Client: What is the starting design, and how does it sit on its target?

Consultant: It is an antibody Fv against a bacterial cold shock domain-containing protein. The structures and binding effects discussed here are all computed, and none has been tested experimentally.

Client: The target sequence is: MPHPGRERGLVKWFDRRKHYGFIVRAGKPEIYVHRSAIQGQRLPRPGDLVEFSVEESARGPAAVEVSLIATGAEAAA

The starting heavy and light chains, each numbered sequentially, are: VH: QVQLQQWGAGLLKPSETLSLTCGVYGESFRDQFWSWVRQPPGKRLEWIGEIFDEGDTNYHPSLKSRVTISLDMSKNQFSLNLTSVTAADTAVYFCARDILYDSPKDAPWGQGTLVTVSS VL: DIQMTQSPSFVSASVGDRVTITCRASQGIDRALAWYQQKPGKAPKLVIYAASKLQSGVPSRFSGSGSGTEFTLTISSLQPEDFATYYCQHHFDTGSFGQGTKLEIK

Computed backbone of the complex, before any changes:
């Protein structure tokens, strides 16, 4: 259950060289995430369940304050 | 606590290759970016480039043709090679952990190594 | 390449003064900006990360603001230990630094 003003989604991909990726949201367009918005000490991997807020950026809507809820393995179980 | 220690030759002649190594102590190398930064005497900090623990690199465009950053996962070390040095490459060179996450984590720097390129 | 422009390059100020330093990016970098303090002969120390977040162990008189292309570092009441050179750095795609702002005692 996300906190008020937060959304949840699954990491689609994250490119470590380009420093960004995308999160799939139910019923909404994919949302951009930059590594500088990642909370914690683990870069996102495909299938991770994350929680985030949405802000406007120079490149459109972006996920910010992105926190890991469950890794892909944990979520699949 | 993460600590960075660096070493390498500090005096070079023009056209030689600068080679420095940075050892990472106290924490895992994983999921972090590691950088080299230099500072010519009395001048600004200049970012050289960075490396991720799986070997991906980014370099400042002005140095890309001469710089190589590499890592040795078994020793928890990363290194800087800068080819064809000139007097303009005289600087204090630092290794550091990048602050790329939105998270309060230590941002350690190495002690610095003065590299002087003689004329 | 994203260029960072700091202003002013030099500040002469007294203990107790409020000091504001600005940093401008040549293109949008969201909140991927850090501020560092560097004293002579030493490595830089992180003061602010993610544009506005205070690093652990840094006094609350330091604050940062901004997003996109314009950013500020503010010291609300200058202390003797705050005299140093301050740098902004983006980490959006590379890690370029501003030219620095030297803060000296008046």
């Amino acid at each position: 259950m996300p906190h008020p003003g937060r959304e949840r989604g699954l990491v689609k991909w994250f490119d470590r060289r380009k420093h960004y990726g995308f999160i799939v949201r139910a019923g909404k367009p994919e949302i951009y995430v930059h590594r500088s918005a990642i909370q914690g000490q683990r870069l996102p991997r495909p299938g991770d369940l994350v929680e985030f807020s949405v802000e406007e950026s120079a490149r459109g809507p972006a996920a910010v304050e992105v926190s890991l809820i469950a890794t892909g393995a944990e979520a699949a179980a | 606590q993460v600590q960075l220690q660096q070493w390498g030759a500090g005096l070079l002649k023009p056209s030689e290759t600068l080679s420095l190594t940075c050892g990472v102590y106290g924490e895992s190398f994983r999921d972090q970016f590691w950088s080299w930064v230099r500072q010519p005497p009395g001048k600004r900090l200049e970012w050289i480039g960075e490396i991720f623990d799986e070997g991906d690199t980014n370099y400042h465009p002005s140095l890309k043709s001469r710089v190589t950053i590499s890592l040795d996962m078994s020793k928890n070390q990363f290194s800087l090679n800068l080819t064809s040095v000139t007097a303009a490459d005289t600087a204090v060179y630092f290794c550091a952990r990048d602050i790329l996450y939105d998270s309060p984590k230590d941002a350690p720097w190495g002690q610095g190594t003065l590299v002087t390129v003689s004329s | 390449d994203i260029q960072m422009t700091q202003s002013p390059s030099f500040v002469s100020a007294s203990v107790g003064d409020r000091v504001t330093i600005t940093c401008r990016a040549s293109q949008g970098i969201d909140r991927a900006l850090a501020w560092y303090q560097q004293k002579p002969g030493k490595a830089p120390k992180l003061v602010i990360y993610a544009a506005s977040k205070l690093q652990s162990g840094v006094p609350s008189r330091f604050s940062g603001s901004g997003s996109g292309t314009e950013f500020t570092l503010t010291i609300s009441s200058l202390q003797p230990e705050d005299f140093a050179t301050y740098y902004c750095q983006h980490h959006f795609d590379t890690g370029s630094f501003g030219q620095g702002t030297k803060l000296e005692i008046k």

Consultant: Heavy Phe33 and Phe52 rest against target Leu43, while heavy Asp31, Glu50 and Glu54 pair with target Arg45, Arg35 and Arg16, respectively. Heavy CDR3 runs along target residues 35 to 43. The light chain reaches target His19, His34, Glu55 and Arg59.

Client: What happens with heavy F52L and light F92P?

Consultant: Heavy Phe52, in CDR2, lies against target Arg16 and Leu43. Light Phe92, in CDR3, contacts target His34 and Arg59, and its backbone hydrogen-bonds to His34. Predicted affinity is much lower, and no reliable pose emerges. Proline removes both the aromatic ring and the backbone NH, which may disrupt the light-chain contact.

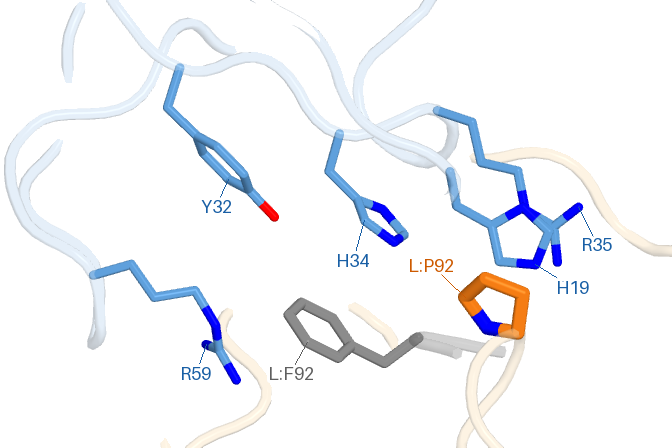
Light F92P, overlaid on the parent pose, near target His19, Tyr32, His34, Arg35 and Arg59, with old side chains gray, new ones orange and target residues blue. Each close-up shows one of several predicted models, with close polar atoms joined by dashes; a bond that most other predictions lack is treated as absent in the text.

Client: And light G28A/F92V?

Consultant: Gly28, in CDR1, bonds through its backbone to target Arg59, which Phe92 also touches. The pair is predicted to be severely damaging, leaving the binding mode uncertain. Valine probably cannot replace a broad ring against target His34 and Arg59.

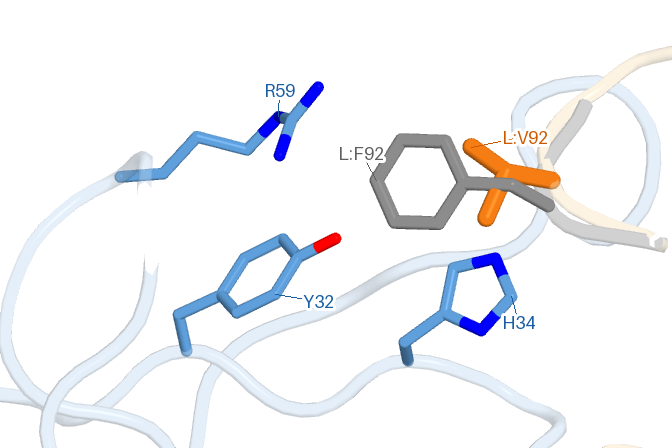
Light F92V, overlaid on the parent pose, beside target Tyr32, His34 and Arg59.

Client: How about heavy R30G/F33L with light A32G?

Consultant: In heavy CDR1, Arg30 sits near the like-charged target Arg45, and Phe33 meets target His19 and Leu43. Light Ala32 grazes target His34 and Ser36. Predicted binding is far weaker, with no dependable placement. Losing the Phe33 ring may outweigh any relief of repulsion, and the glycines could loosen their loops.

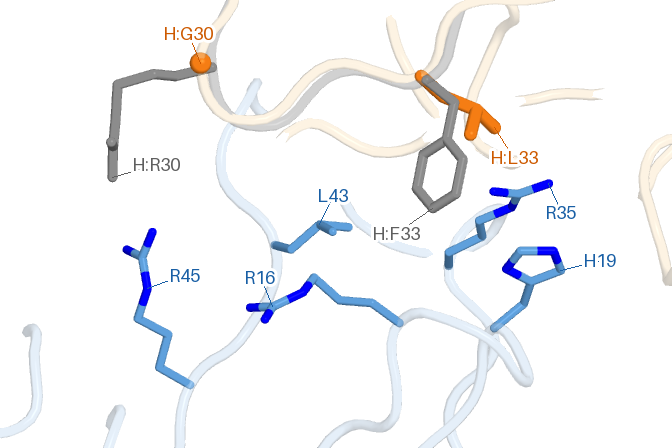
Heavy F33L and R30G, overlaid on the parent pose, with target Arg16, His19, Arg35, Leu43 and Arg45.

Client: What does light H91K/D93T do?

Consultant: These flank Phe92. His91 brushes target His34, Arg35 and Ser36, and the Asp93 backbone bonds to target His19. Predicted affinity decreases, and the pose is unresolved. Adding a positive charge and removing a negative one plausibly suits this arginine-rich surface poorly.

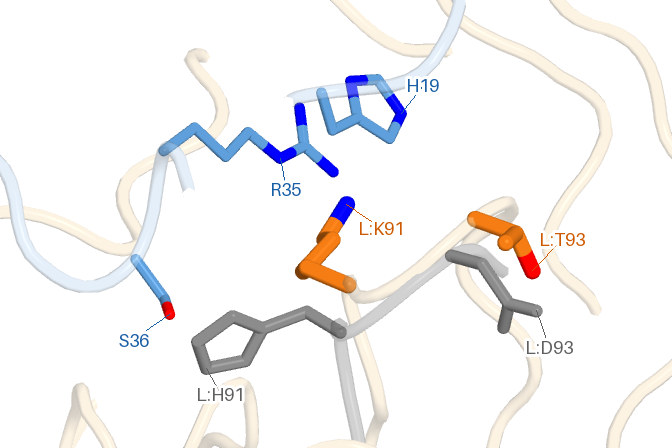
Light H91K and D93T near target His19, Arg35 and Ser36.

Client: What about heavy F33V with light A32G/D93G?

Consultant: This revisits heavy Phe33 against target His19 and Leu43, light Ala32 at the margin, and light Asp93 beside target His19. The variant is predicted to bind much worse and finds no convincing orientation. Lost aromatic packing is again a suspect, but both Phe33 variants also carry light A32G.

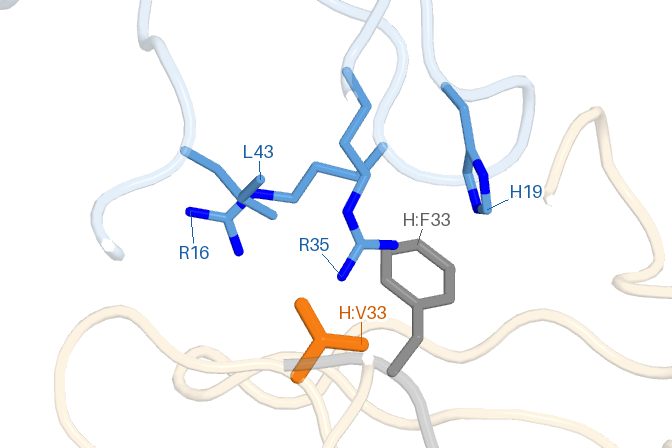
Heavy F33V among target Arg16, His19, Arg35 and Leu43.

Client: And heavy S103L with light K53Y/F92M?

Consultant: Heavy Ser103, in CDR3, hydrogen-bonds to target Gln41. Light Lys53, in CDR2, skims target Gln39 and Glu65, and light Phe92 sits on target His34 and Arg59. Predicted affinity drops sharply, without a trustworthy pose. Leucine lacks serine's hydroxyl, and flexible methionine may be a poor substitute for a flat ring.

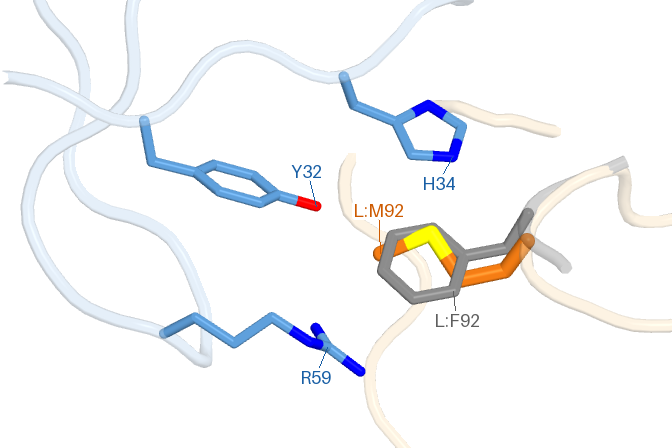
Light F92M, overlaid on the parent pose, with target Tyr32, His34 and Arg59.

Client: How does heavy E50A with light R31F/F92L fare?

Consultant: Heavy Glu50 bonds to target His19 and pairs with Arg35. Light Arg31 forms a salt bridge with target Glu55, and light Phe92 covers target His34. The combination is predicted to be highly damaging, and its placement is unclear. Stripping polar partners from both chains while removing the ring offers several possible causes.

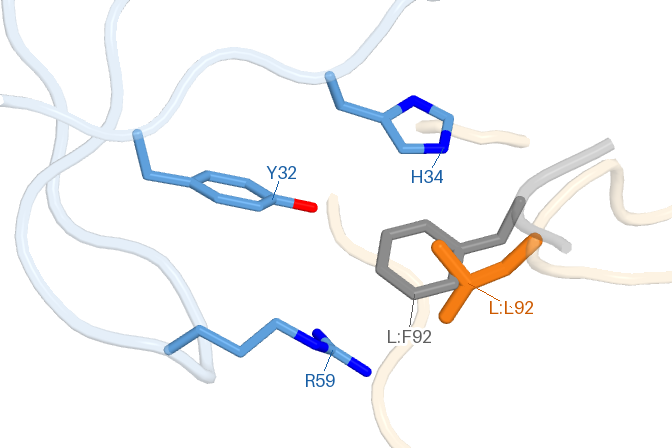
Light F92L, overlaid on the parent pose, facing target Tyr32, His34 and Arg59.

Client: What of heavy D31H/S103F with light D93F?

Consultant: Heavy Asp31 touches target Arg42 and pairs with Arg45. Heavy Ser103 bonds to target Gln41, and the light Asp93 backbone to target His19. Predicted binding is much weaker, with no settled pose. The binder gives up acidic groups facing a basic target, and the added rings may crowd polar sites.

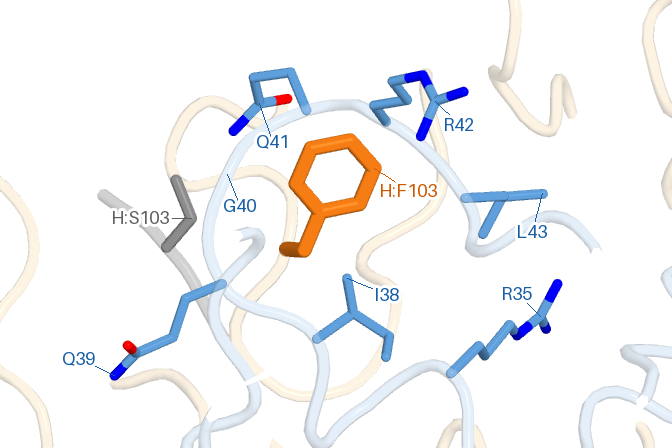
Heavy S103F, overlaid on the parent pose, near target Arg35 and the stretch from Ile38 to Leu43.

Client: And heavy E50L/Y101L with light R31K?

Consultant: Heavy Glu50 engages target His19 and Arg35, heavy Tyr101 lies against target Ile38, Gln41 and Leu43, and light Arg31 pairs with target Glu55. Predicted affinity is far lower, and the complex cannot be placed reliably. Lysine keeps the charge, but leucine cannot reproduce Glu50's hydrogen bond. That may matter, though no mutation is isolated.

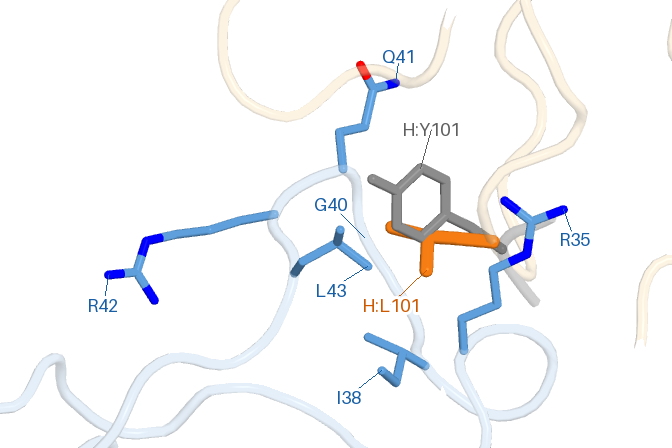
Heavy Y101L with target Arg35, Ile38, Gly40, Gln41, Arg42 and Leu43.

Client: What happens with heavy F52N/N58D?

Consultant: Both are in CDR2, where Phe52 contacts target Arg16 and Leu43, and Asn58 bonds to target His19. This variant is predicted to bind worse. Asn52 only grazes Arg16, and Asp58 scarcely reaches His19. The light Asp93 backbone gains a bond to target Arg35, but bonds to target Ile38, Gln41 and Arg59 disappear. Aspartate cannot donate a hydrogen bond as asparagine does, which may contribute.

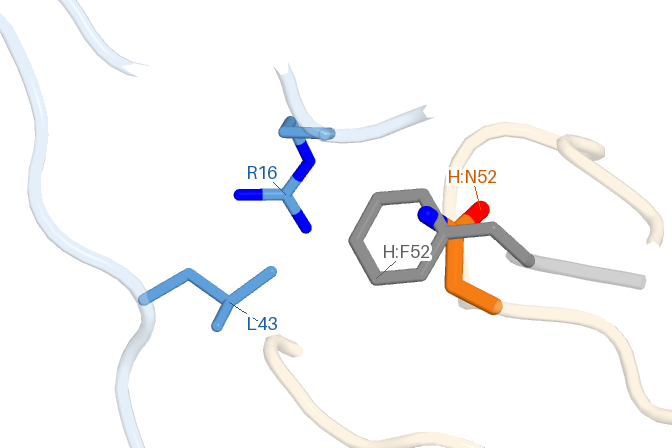
Heavy F52N beside target Arg16 and Leu43.

Client: And heavy F52N/I99F with light G28L?

Consultant: Heavy Phe52 again starts against target Arg16 and Leu43. Heavy Ile99, in CDR3, has no stable target contact, and light Gly28 offers only its backbone to target Arg59. Predicted affinity increases, and this becomes the parent sequence.

Light Leu28 keeps the backbone bond and adds packing against target Ala58. Heavy Asn52 brushes target Arg16 and Arg17, while heavy Phe99 makes no lasting contact. Heavy Phe33 now meets target Arg16, heavy Asn58 bonds to the target Arg17 backbone, and light Asp30 bonds to target Tyr32. Those gains may outweigh losses that include heavy Glu50's salt bridge. The ring at heavy 52 appears dispensable here.

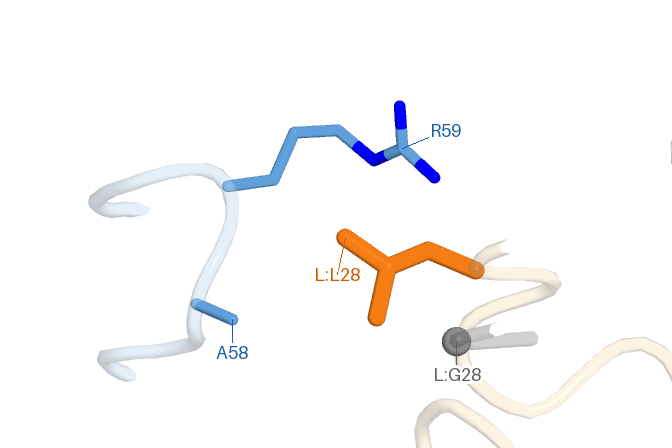
Light G28L next to target Ala58 and Arg59.

Client: What about heavy L100P/P104D/A107S?

Consultant: All are in CDR3. Leu100 rests on target Arg35, Pro104 just reaches target Gln41, and Ala107 has no steady contact. The set is predicted to be advantageous and is carried forward. None of the new residues touches the target consistently, so contacts don't explain the gain. Moving the proline might favor a better loop shape.

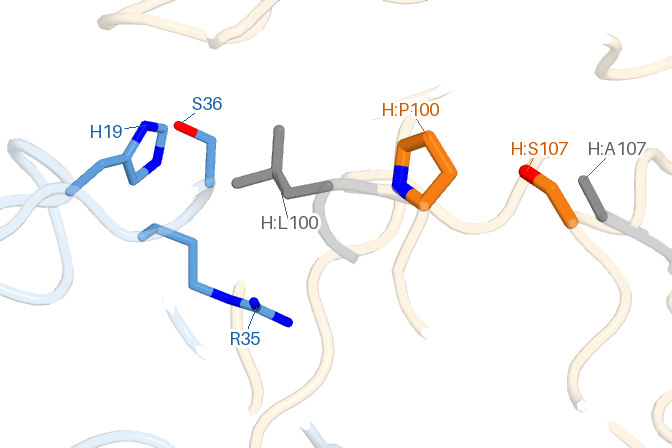
Heavy L100P and A107S with target His19, Arg35 and Ser36.

Client: And heavy R30S/Y101F?

Consultant: Arg30 is still near target Arg45, and Tyr101 now lies against target Arg35, Gly40 and Gln41. The pair is predicted to be tolerated, with essentially no change, so the parent sequence stays. Ser30 grazes Arg45, and Phe101 keeps only the Gln41 packing. Either the repulsion and the hydroxyl matter little, or their effects cancel.

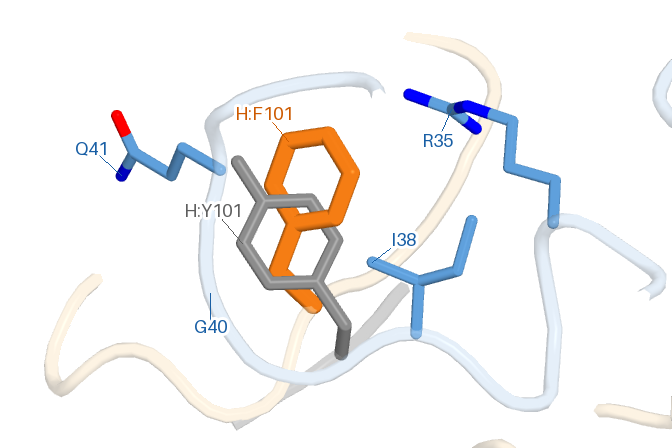
Heavy Y101F near target Arg35, Ile38, Gly40 and Gln41.

Client: How does heavy Y101H with light I29L/F92Y do?

Consultant: Heavy Tyr101 has those same contacts, light Ile29 skims target Arg59, and light Phe92 sits on target His34 and Arg59. Predicted affinity is lower. Heavy His101 bonds to target Arg35 and touches Gln41, while light Leu29 loses contact. Light Tyr92 keeps its hold on His34 and hydrogen-bonds to target Tyr32 and Arg59, but no longer packs against Arg59. The new bonds may not repay the lost packing and the cost of displacing water.

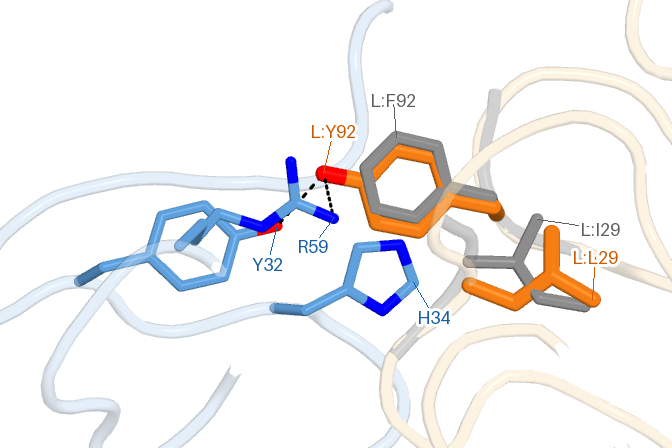
Light F92Y and I29L with target Tyr32, His34 and Arg59.

Client: What about heavy R30S with light L28G/F92Y?

Consultant: Heavy Arg30 neighbors target Arg45. Light Leu28 lies against target Ala58 and Arg59, with a backbone bond to the latter, and light Phe92 meets target His34 and Arg59. Predicted binding is far weaker.

Light Gly28 hardly reaches Ala58, light Tyr92 again swaps Arg59 packing for hydrogen bonds, and heavy Ser30 makes no steady contact. Heavy Asp31 lets go of target Leu43, although heavy Asp98 gains a salt bridge to target Arg35. Since R30S appeared in a neutral variant, lost packing around Arg59 seems the likelier cause.

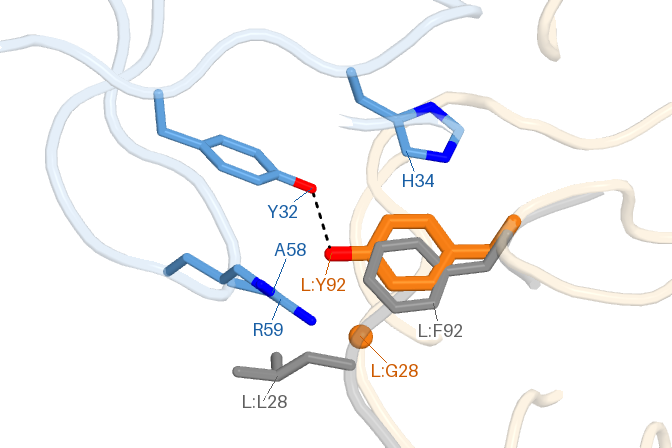
Light F92Y and L28G near target Tyr32, His34, Ala58 and Arg59.

Client: And heavy W34F/Y101F?

Consultant: Trp34, in CDR1, has no stable target contact, while Tyr101 touches target Arg35, Gly40 and Gln41. Predicted affinity is higher, making this the parent sequence. Neither new phenylalanine holds a target contact. Instead, heavy Phe99 meets target Leu43, heavy Pro100 meets target Gln41, and the light His91 backbone bonds to target His19, which heavy Phe33 leaves. Y101F was earlier part of a neutral pair, so W34F may help by repositioning the loops, alone or together with it.

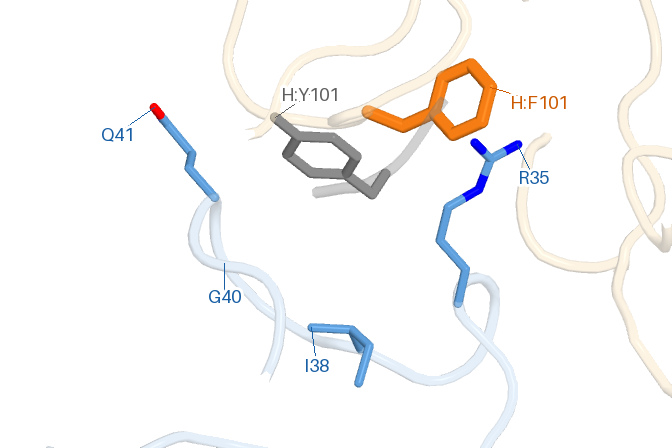
Heavy Y101F with target Arg35, Ile38, Gly40 and Gln41.

Client: Which design is best overall?

Consultant: That last variant, carrying heavy W34F/F52N/I99F/L100P/Y101F/P104D/A107S and light G28L. Its predicted affinity is much higher than the starting design's, with moderate confidence in the modelled interface.

Its sequence is: VH: QVQLQQWGAGLLKPSETLSLTCGVYGESFRDQFFSWVRQPPGKRLEWIGEINDEGDTNYHPSLKSRVTISLDMSKNQFSLNLTSVTAADTAVYFCARDFPFDSDKDSPWGQGTLVTVSS VL: DIQMTQSPSFVSASVGDRVTITCRASQLIDRALAWYQQKPGKAPKLVIYAASKLQSGVPSRFSGSGSGTEFTLTISSLQPEDFATYYCQHHFDTGSFGQGTKLEIK

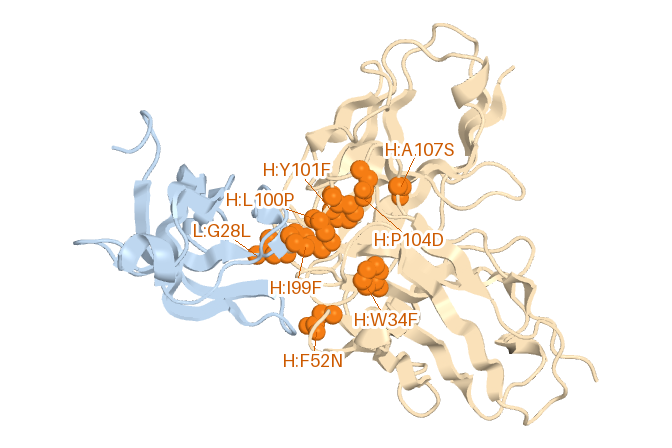
The final complex, with the target pale blue, the binder pale orange and side chains that differ from the start as orange spheres.

Client: What does this target want from a binder?

Consultant: The predictions favor hydrophobic packing bordered by complementary charges. Phenylalanines at heavy 33 and 99 cover target Arg35 and Leu43, with heavy Pro100 against target Gln41. Light Phe92 and Leu28 supply a ring and an aliphatic side chain around target His34, Ala58 and Arg59.

Acidic residues at heavy 31, 53 and 54 and light 30 suit target Arg16, Arg45 and Arg59, while basic light Arg31 and Lys53 match target Glu55 and Glu65. Heavy Glu50 and the light CDR3 backbone hydrogen-bond to target His19, and heavy Asn58 to the target Arg17 backbone.

The predictions disfavor replacing light Phe92, even with tyrosine, shrinking heavy Phe33 or light Leu28, and removing the acids at heavy 31, heavy 50 or light 93. Each was changed only alongside other mutations, so these are patterns rather than isolated effects.